# Mutating an antibody Fv against a muconolactone isomerase domain

The target was a bacterial muconolactone isomerase domain-containing protein: MALFFVRATVTPPAGMPARTLYEIWDREAQAALKAMEAGVIKGLWKVAGQRVVIGILDLPDGDAIDQAIASLPIMQEMGPSVSWEVLPVRPYENFAADLRKAVSGS

The starting Fv, numbered sequentially along each chain, was: VH: EVQLEESGPELVKPGASVKISCKASGYTFTSLFINWLRQKPGQGLEWIGWVLDYAPRLNEKFKDKATLTADTSSSIVYMHLSSLTSDDNAVYFCTRRELLERGDYWGEGTLLTVSS VL: DILMTQTPLSLPVSLGDQASISCRSSQSLLQFNFKNYLEWYLQKPGQSPTLLIYKVSNRISGVPDRFSGSGSGTDFTLKISRVEAEDLGVYYCFQKFDPPRTFGAGTKLEVK

Predicted structure:
């Protein structure tokens, strides 16, 4: 299992009614809440004042990341309007332990 | 109204296999997320695993005992238990958590009895 | 696997007493969102378990306010300020921080 930082930016098409966006995003939010319940999403935040969501996902690899993203309602209904940043990340404590070992060895 | 309907009690012989079903009903139109648990007579609860299309999970303890599958079009999940012994005697529950922490839903339980 | 240790395993009470149940996890249940993924269930005789409290201290709708949960990290407590007959049964703590999801052994709340 591995950790991934994700950032999704939603840029609705010109002329999409606000109600249509809210209905699609509501379906997306329900899927996200389920993924949080399953522990796949370890943390998820809606960026205040922006159409941006950031989170931490716990999935085995990039194949699993792409499968999870492809399964999302917002990707199925308005995928061209959503852009993603995905970064593999490590617990900082693990990196700190690596440093302690590196500097303590003679 | 969400309900979980499990298949009825099973009486089987040692060495046999059984397939227990759990049908979810109510207003659910997307993917399934269903957990399976067991409770042996007079004992506590054990988590067996969950069905989720992109991230299924099985407790390693049950890797050679249980297989979890789903028919998402019919909203039915299945648990296949193999090589049954009396150690598998238990009530088997399917469960689903309501979103936004509104509660949970449990099947009535499927009593499995493995005997001669 | 995260071990969940409940104490006591049996808790005899008189109706109207205060009851306290302890649950200790073998590792922290505190997640990146700063919430502890610890729940409490009640199983009455002959019934399926029911969820009482999620994320340590949040009561499910319909659960009386005499039930309160507290704790963080590895140490958690369920308190019942005044035990009623409907509260009798077996209480389980449960972690959903990381799979495999695990329960405590249970605490049987019963009349003296």
């Amino acid at each position: 299992m591995a950790l991934f930082f994700v950032r999704a930016t939603v840029t609705p098409p010109a002329g999409m009614p606000a109600r249509t966006l809210y209905e699609i995003w509501d379906r997306e939010a329900q899927a996200a809440l389920k993924a949080m319940e399953a522990g796949v999403i370890k943390g998820l935040w809606k960026v205040a004042g922006q159409r941006v969501v950031i989170g931490i996902l716990d999935l085995p690899d990039g194949d699993a990341i792409d499968q999870a993203i492809a399964s999302l309602p917002i990707m199925q209904e308005m995928g061209p309007s959503v852009s993603w940043e995905v970064l593999p990340v490590r617990p900082y404590e693990n990196f700190a332990a690596d440093l302690r070992k590196a500097v303590s060895g003679s | 109204e969400v309900q979980l309907e499990e298949s009825g009690p099973e009486l089987v012989k040692p060495g046999a296999s059984v397939k227990i079903s759990c049908k979810a009903s109510g207003y659910t139109f997307t993917s399934l997320f269903i957990n399976w648990l067991r409770q042996k007579p007079g004992q506590g609860l054990e988590w067996i695993g969950w069905v989720l299309d992109y991230a299924p999970r099985l407790n390693e303890k049950f890797k050679d005992k249980a297989t979890l599958t789903a028919d998402t079009s019919s909203s039915i999940v299945y648990m296949h238990l193999s090589s049954l012994t009396s150690d598998d005697n238990a009530v088997y529950f399917c469960t689903r958590r309501e979103l936004l922490e509104r509660g949970d839903y449990w099947g009535e339980g499927t009593l499995l009895t493995v005997s001669s | 696997d995260i071990l969940m240790t409940q104490t006591p395993l049996s808790l005899p009470v008189s109706l109207g007493d205060q009851a306290s149940i302890s649950c200790r996890s073998s590792q922290s249940l505190l997640q990146f969102n700063f919430k502890n993924y610890l729940e409490w269930y009640l199983q009455k005789p002959g019934q399926s378990p029911t969820l009482l409290i999620y994320k340590v201290s949040n009561r499910i709708s319909g659960v009386p306010d005499r039930f309160s949960g507290s704790g963080s990290g590895t140490d958690f407590t369920l308190k019942i300020s005044r035990v009623e007959a409907e509260d009798l049964g077996v209480y389980y703590c449960f972690q959903k921080f990381d799979p495999p999801r695990t329960f405590g052994a249970g605490t049987k709340l019963e009349v003296k």

All structures and outcomes here are computed predictions, and none has been checked by experiment.

## 1. Mutations in CDR-H1 and CDR-H2

Heavy S31I/Y54I was compared with the starting sequence, the initial working design, and predicted binding favored the working design. Heavy S31 had hydrogen-bonded to target K34, while heavy Y54 rested against target V40 and A68. Isoleucine offers neither a hydroxyl nor a flat ring, but the mutant could not be placed reliably, so the cause remained uncertain.

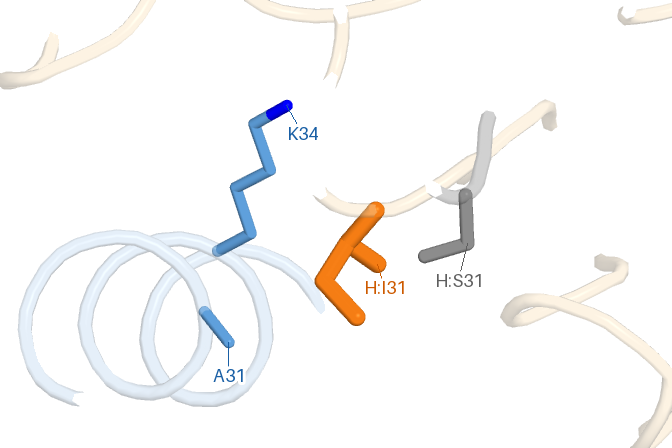
Heavy S31I beside target A31 and K34, with the old side chain gray, the new one orange and target residues blue. In every panel, a dashed line is a polar contact in that particular model; a bond that most other predictions lack is treated as absent in the text.

## 2. Mutations in CDR-H3, CDR-L1 and CDR-L3

With heavy R97V and light Q31N/F32L/R101Q, recognition of the target was predicted to improve, and this became the working design.

Light F32 had packed against target L3, K42 and I56. The smaller leucine lay against K42, W45 and I56 and formed a main-chain hydrogen bond with K42, perhaps because the loop could settle closer to that strand. Light Q101 lost arginine's salt bridge to target E37 but kept the hydrogen bond to its backbone. Heavy V97 and light N31 only grazed the target, where their predecessors had packed against E37 and K42, respectively. No single mutation could be credited.

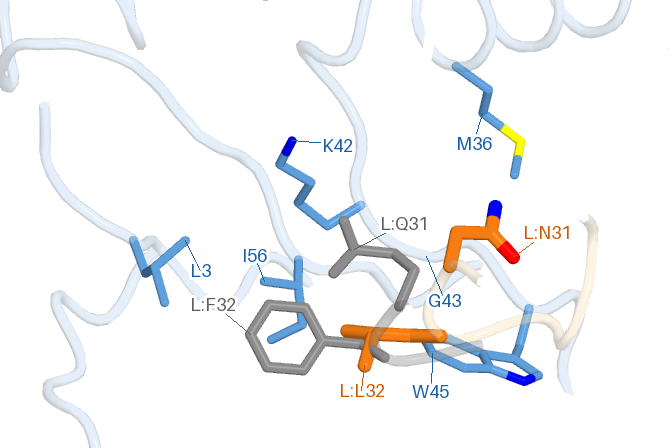
Light F32L and Q31N with target L3, M36, K42, W45 and I56.

## 3. A mutation in CDR-L1

Light N31S came out as a likely looser binder than the working design in the prediction. Asparagine had brushed target M36 and K42, whereas serine reached only K42. The shorter side chain may have cost some fit, although such faint contacts explain little.

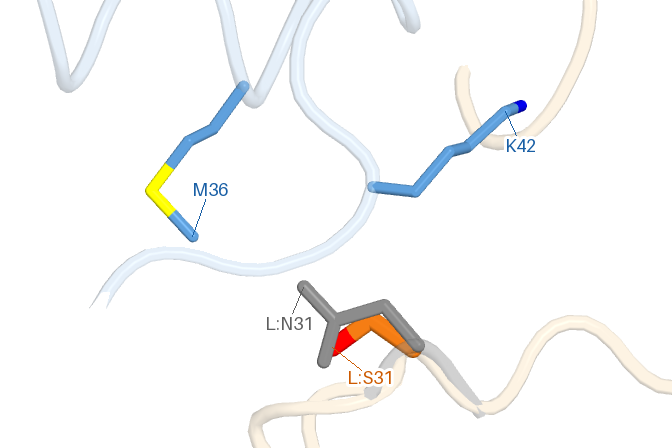
Light N31S near target M36 and K42.

## 4. A mutation in CDR-L1

Predicted binding after light N33H was greatly reduced. Light N33 had nestled against target G43 and W45 and hydrogen-bonded to the backbone of L44. The mutant had no dependable placement. A small amide suits an exposed strand backbone, and the bulkier histidine ring probably could not reproduce that geometry.

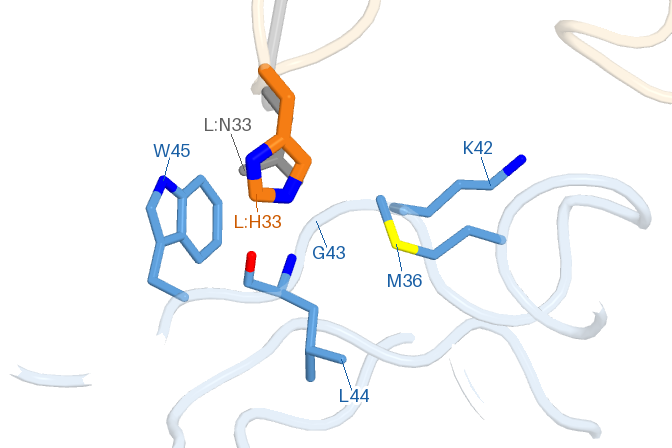
Light N33H beside target G43, L44 and W45.

## 5. A mutation in CDR-L3

Light K96R reinforced the modelled interaction and was carried into the working design. Lysine had both packed against target E37 and formed a salt bridge with it. Arginine kept only the packing in this model, while heavy F33 regained contact with E37. Its broad guanidinium group may have fitted better around the glutamate, but the contacts did not fully explain the gain.

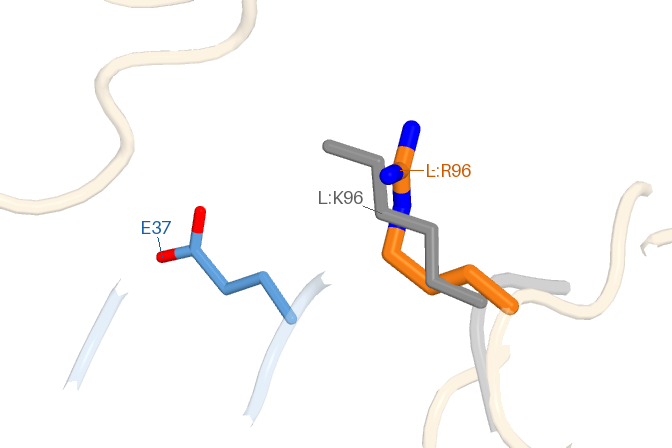
Light K96R beside target E37.

## 6. Mutations in CDR-H2 and CDR-L1

Modelling heavy D53H with light L32D suggested far poorer binding, and gave no trustworthy pose. Heavy D53 had only skimmed target S71, but light L32 had lain against target K42, W45 and I56. Burying a carboxylate on that largely hydrophobic patch was the plausible cost, though it was not tested alone.

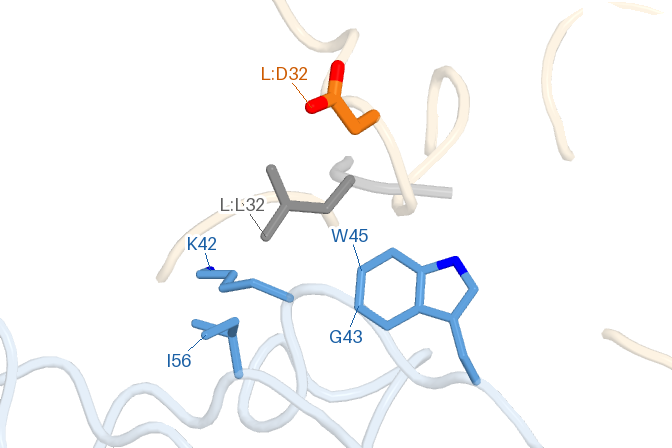
Light L32D, laid onto the earlier design's pose, with target K42, W45 and I56.

## 7. Mutations in CDR-H2, CDR-H3 and CDR-L3

When heavy Y54N/V97N with light R96K/D98Q was set against the working design, the predicted advantage went to the working design. Heavy N54 lost tyrosine's packing on target Q67, A68 and S71, and neutral light Q98 lost the salt bridge to target K42. Heavy N97, like valine, hardly met target E37. Light K96 formed a salt bridge with E37, but this reversed the mutation favored in mutant 5 and may have added to the loss.

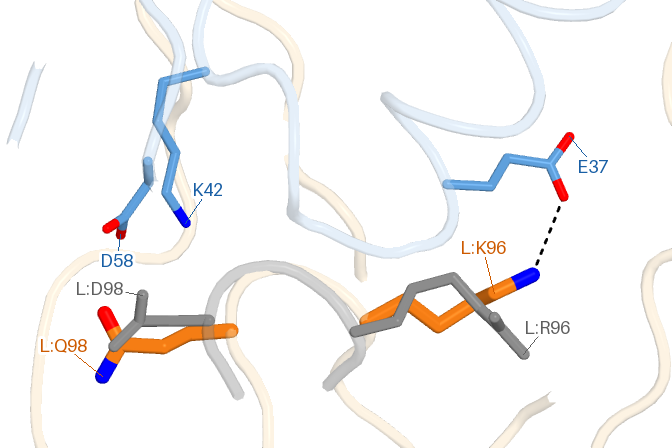
Light R96K and D98Q with target E37, K42 and D58.

## 8. Mutations in CDR-H1, CDR-H2 and CDR-L3

With heavy S31K/Y54F and light D98S/Q101N, recognition was expected to deteriorate sharply. Heavy K31 lost serine's contact with target A31, and heavy F54 kept target A68 and S71 but not Q67. Light S98 gave up the salt bridge to target K42, while the shorter light N101 no longer reached the backbone of target A38. Heavy F33 and W50 also lost contacts, suggesting a general loosening along the target helix.

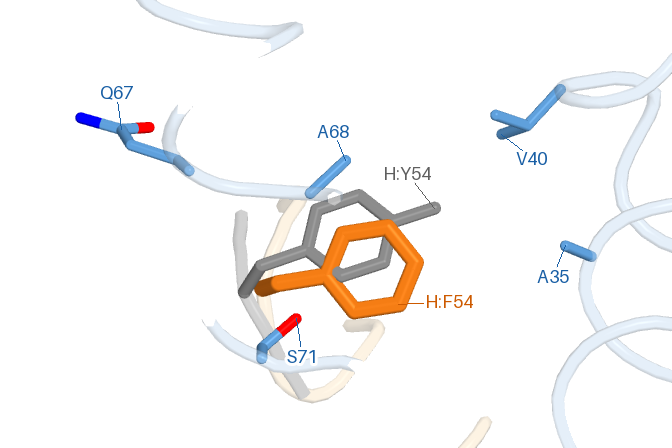
Heavy Y54F with target Q67, A68 and S71.

## 9. Mutations in CDR-L3

Light F97S/P99S was computed to be a likely looser binder than the working design. Light S97 kept the backbone hydrogen bond to target K42 but lacked the ring that had packed against it. Light S99 lost proline's faint contacts with target A38, G39 and K42, and may have made the loop more flexible. A new hydrogen bond from heavy R57 to the backbone of target D58 evidently did not compensate.

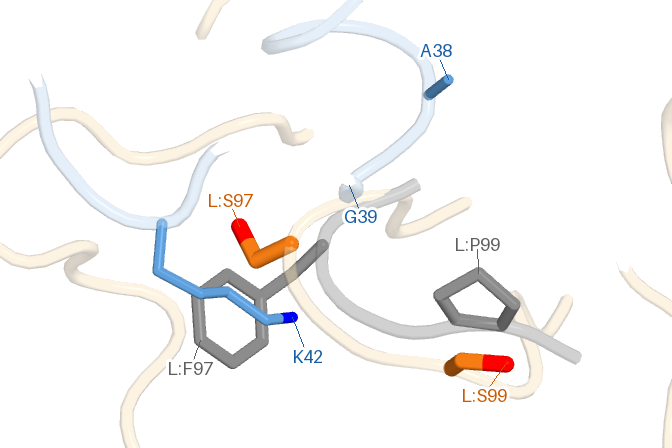
Light F97S and P99S with target A38, G39 and K42.

## 10. Mutations in CDR-H3

After heavy V97I/L100H, predicted binding was reduced. Heavy I97 remained as marginal to target E37 as valine had been. Heavy H100 traded leucine's packing on target L33 for a glancing contact with E37, and heavy F33 and W50 each lost a contact. The more polar histidine was presumably a poorer partner for the target's leucine.

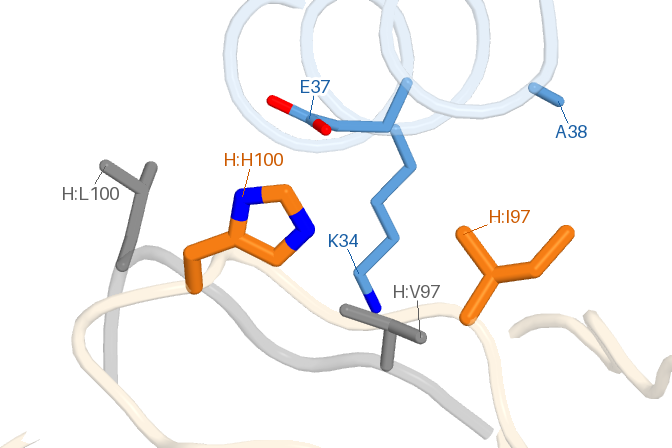
Heavy L100H and V97I with target K34, E37 and A38, the old binder laid onto the new pose.

## 11. Mutations in CDR-H1, CDR-L1 and CDR-L3

Heavy F33Y with light N31S/Y37L/P99S severely undermined the modelled interaction. Heavy F33 had covered target K34, E37 and A38, light Y37 had leaned on E37, and light N31 and P99 had made only faint contacts. No reliable pose emerged to apportion the loss, though both serine mutations had already appeared in disfavored mutants.

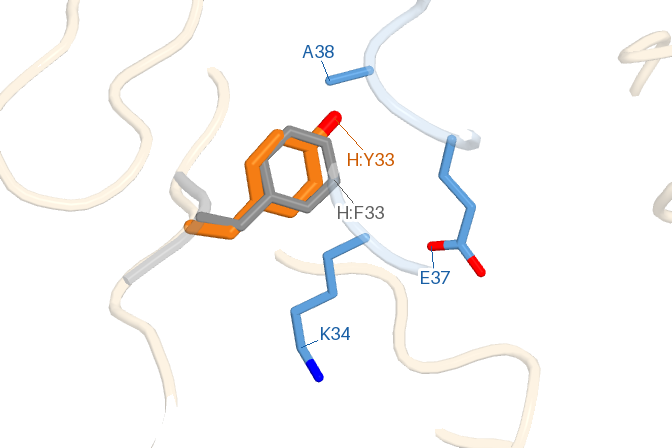
Heavy F33Y, laid onto the earlier design's pose, with target K34, E37 and A38.

## 12. A mutation in CDR-H3

Modelling heavy L100W suggested poorer binding. Tryptophan kept leucine's packing on target L33 and added Q30, but heavy E98 lost its salt bridge to target K34. The large ring may have shifted the loop, so that extra packing came at the expense of a charge pair.

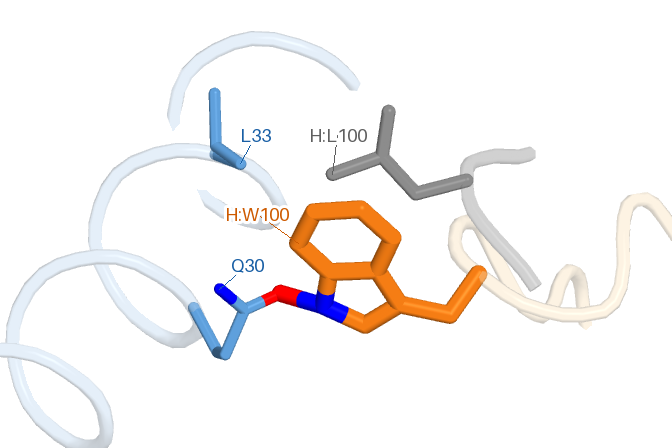
Heavy L100W against target Q30 and L33.

## 13. Mutations in CDR-H2 and CDR-L3

Between the working design and heavy L52N with light P99G, predicted binding strongly favored the working design. Heavy L52 had packed on target A38 and light P99 had grazed A38, G39 and K42. Neither replacement held a steady contact, and heavy F33, heavy Y54 and light F97 each lost some packing. Losing a hydrophobic contact and a rigid proline together may have unsettled the neighboring loops.

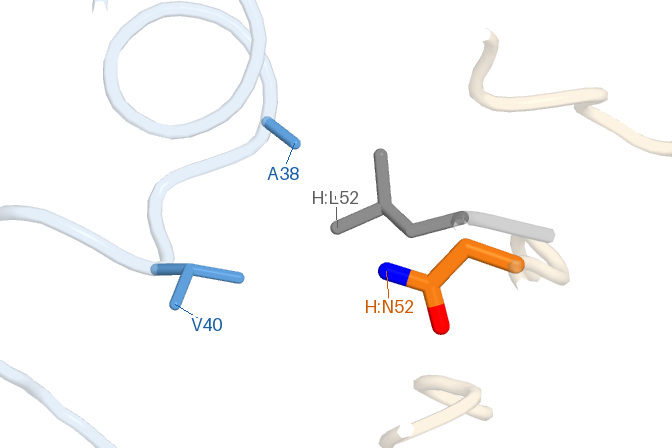
Heavy L52N near target A38 and V40.

## 14. Mutations in CDR-H1, CDR-H3, CDR-L1 and CDR-L3

With heavy F33Y/L99V and light N33D/D98G, recognition was predicted to deteriorate greatly, and the complex could not be modelled confidently. Both heavy residues had packed on target E37. Light D33 lacked the amide donor that probably bonded to the backbone of target L44, and light G98 could form no salt bridge with target K42. Either was a plausible cause, but neither was isolated.

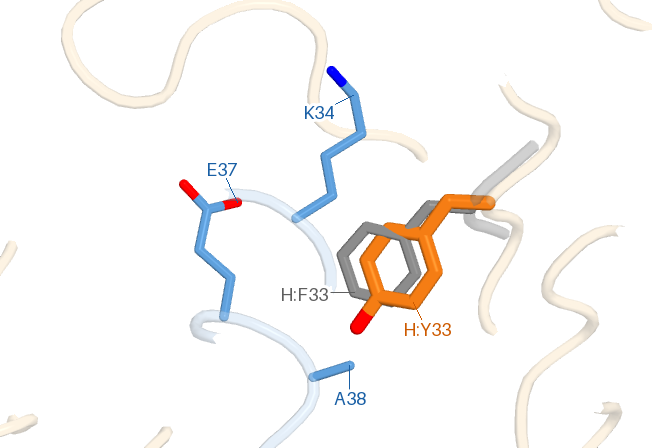
Heavy F33Y, laid onto the earlier design's pose, beside target K34, E37 and A38.

## 15. Mutations in CDR-H3 and CDR-L1

Heavy V97F/E98Y/L99H with light Y37K was predicted to be a much looser binder than the working design. Heavy E98 had paired with target K34, and the other three residues had bordered target E37. Three consecutive rings may have crowded CDR-H3 while removing that charge pair, but without a credible pose this remained conjecture.

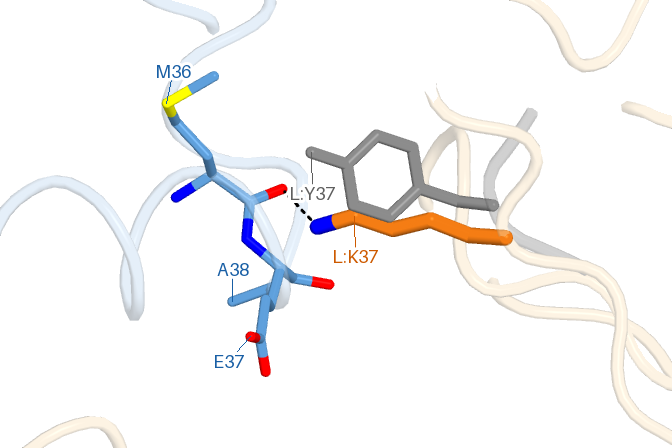
Light Y37K near target M36, E37 and A38.

## 16. Mutations in CDR-H1 and CDR-H3

Predicted binding after heavy F33Y/R96D was improved, and this became the working design. Heavy R96 had placed a positive charge near target K34, and aspartate turned that repulsion into a salt bridge. Heavy Y33 kept the ring packing on target K34, E37 and A38 and added a hydrogen bond to the E37 backbone.

Heavy L52 and V97 also gained contacts with target K34, while heavy W50 and Y54 lost some elsewhere. The two mutations could not be credited separately, but the result suggested that F33Y's companions explained the losses in mutants 11 and 14.

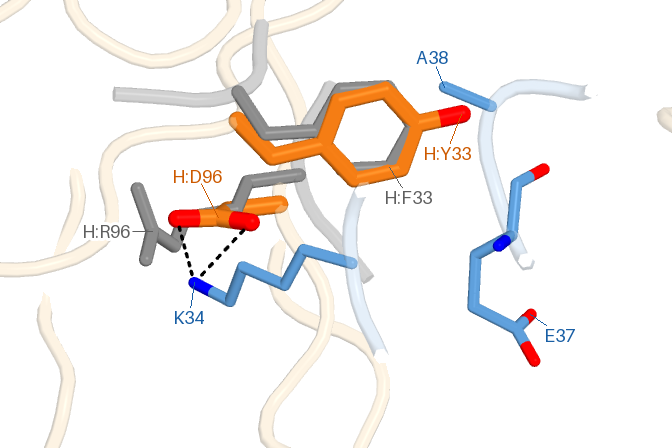
Heavy F33Y and R96D with target K34, E37 and A38.

## 17. Mutations in CDR-H1 and CDR-L1

Heavy Y33L with light Y37N greatly undermined the computed interaction. Heavy L33 still met target K34 and A38 but lost both packing and hydrogen bonding with E37. Light N37 merely brushed target M36, where tyrosine had packed on M36 and E37. Light R96 also lost the salt bridge it had by then formed with E37. The two rings had apparently helped enclose this glutamate.

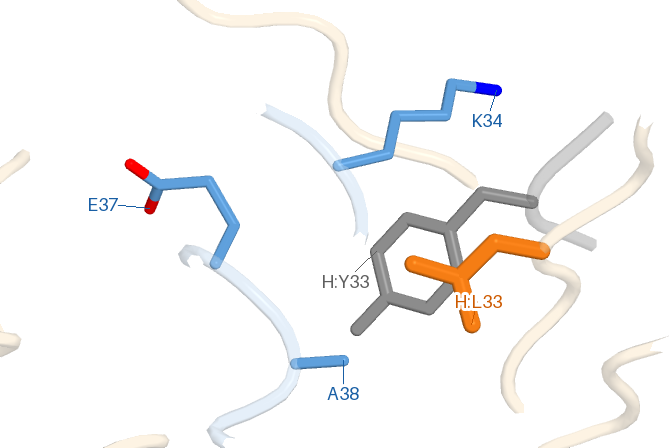
Heavy Y33L with target K34, E37 and A38.

## What the predictions favored

Mutant 16 was the best overall, with a confidently modelled interface and far better predicted binding than the start. It carried heavy F33Y/R96D/R97V and light Q31N/F32L/K96R/R101Q.

Its sequence was: VH: EVQLEESGPELVKPGASVKISCKASGYTFTSLYINWLRQKPGQGLEWIGWVLDYAPRLNEKFKDKATLTADTSSSIVYMHLSSLTSDDNAVYFCTDVELLERGDYWGEGTLLTVSS VL: DILMTQTPLSLPVSLGDQASISCRSSQSLLNLNFKNYLEWYLQKPGQSPTLLIYKVSNRISGVPDRFSGSGSGTDFTLKISRVEAEDLGVYYCFQRFDPPQTFGAGTKLEVK

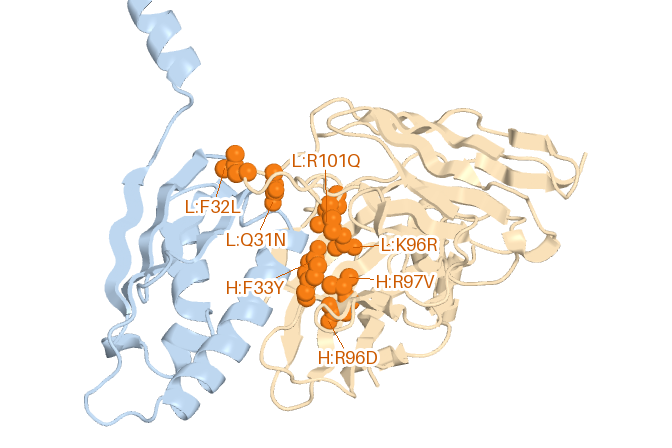
The final complex, with the target pale blue, the binder pale orange and side chains that differ from the start as orange spheres.

On the target's helix, the predictions favored complementary charges supported by packing. Target K34 paired with acidic heavy D96, and target E37 with basic heavy R102, light K55 and light R96. Tyrosines at heavy 33 and light 37 flanked E37, while heavy W50, L52, L99 and L100 supplied hydrophobic contact along the helix.

On the target's strands, they favored compact hydrophobic light L32 against K42, W45 and I56, and the small amide of light N33 at the L44 backbone. Target K42 was met by aromatic light F97 and acidic light D98.

Single mutations argued against serine at light 31, histidine at light 33, lysine in place of arginine at light 96 and tryptophan at heavy 100. Combined mutations argued less directly against charge at light 32, positive charge near target K34, and removing light D98, light P99 or the rings around target E37.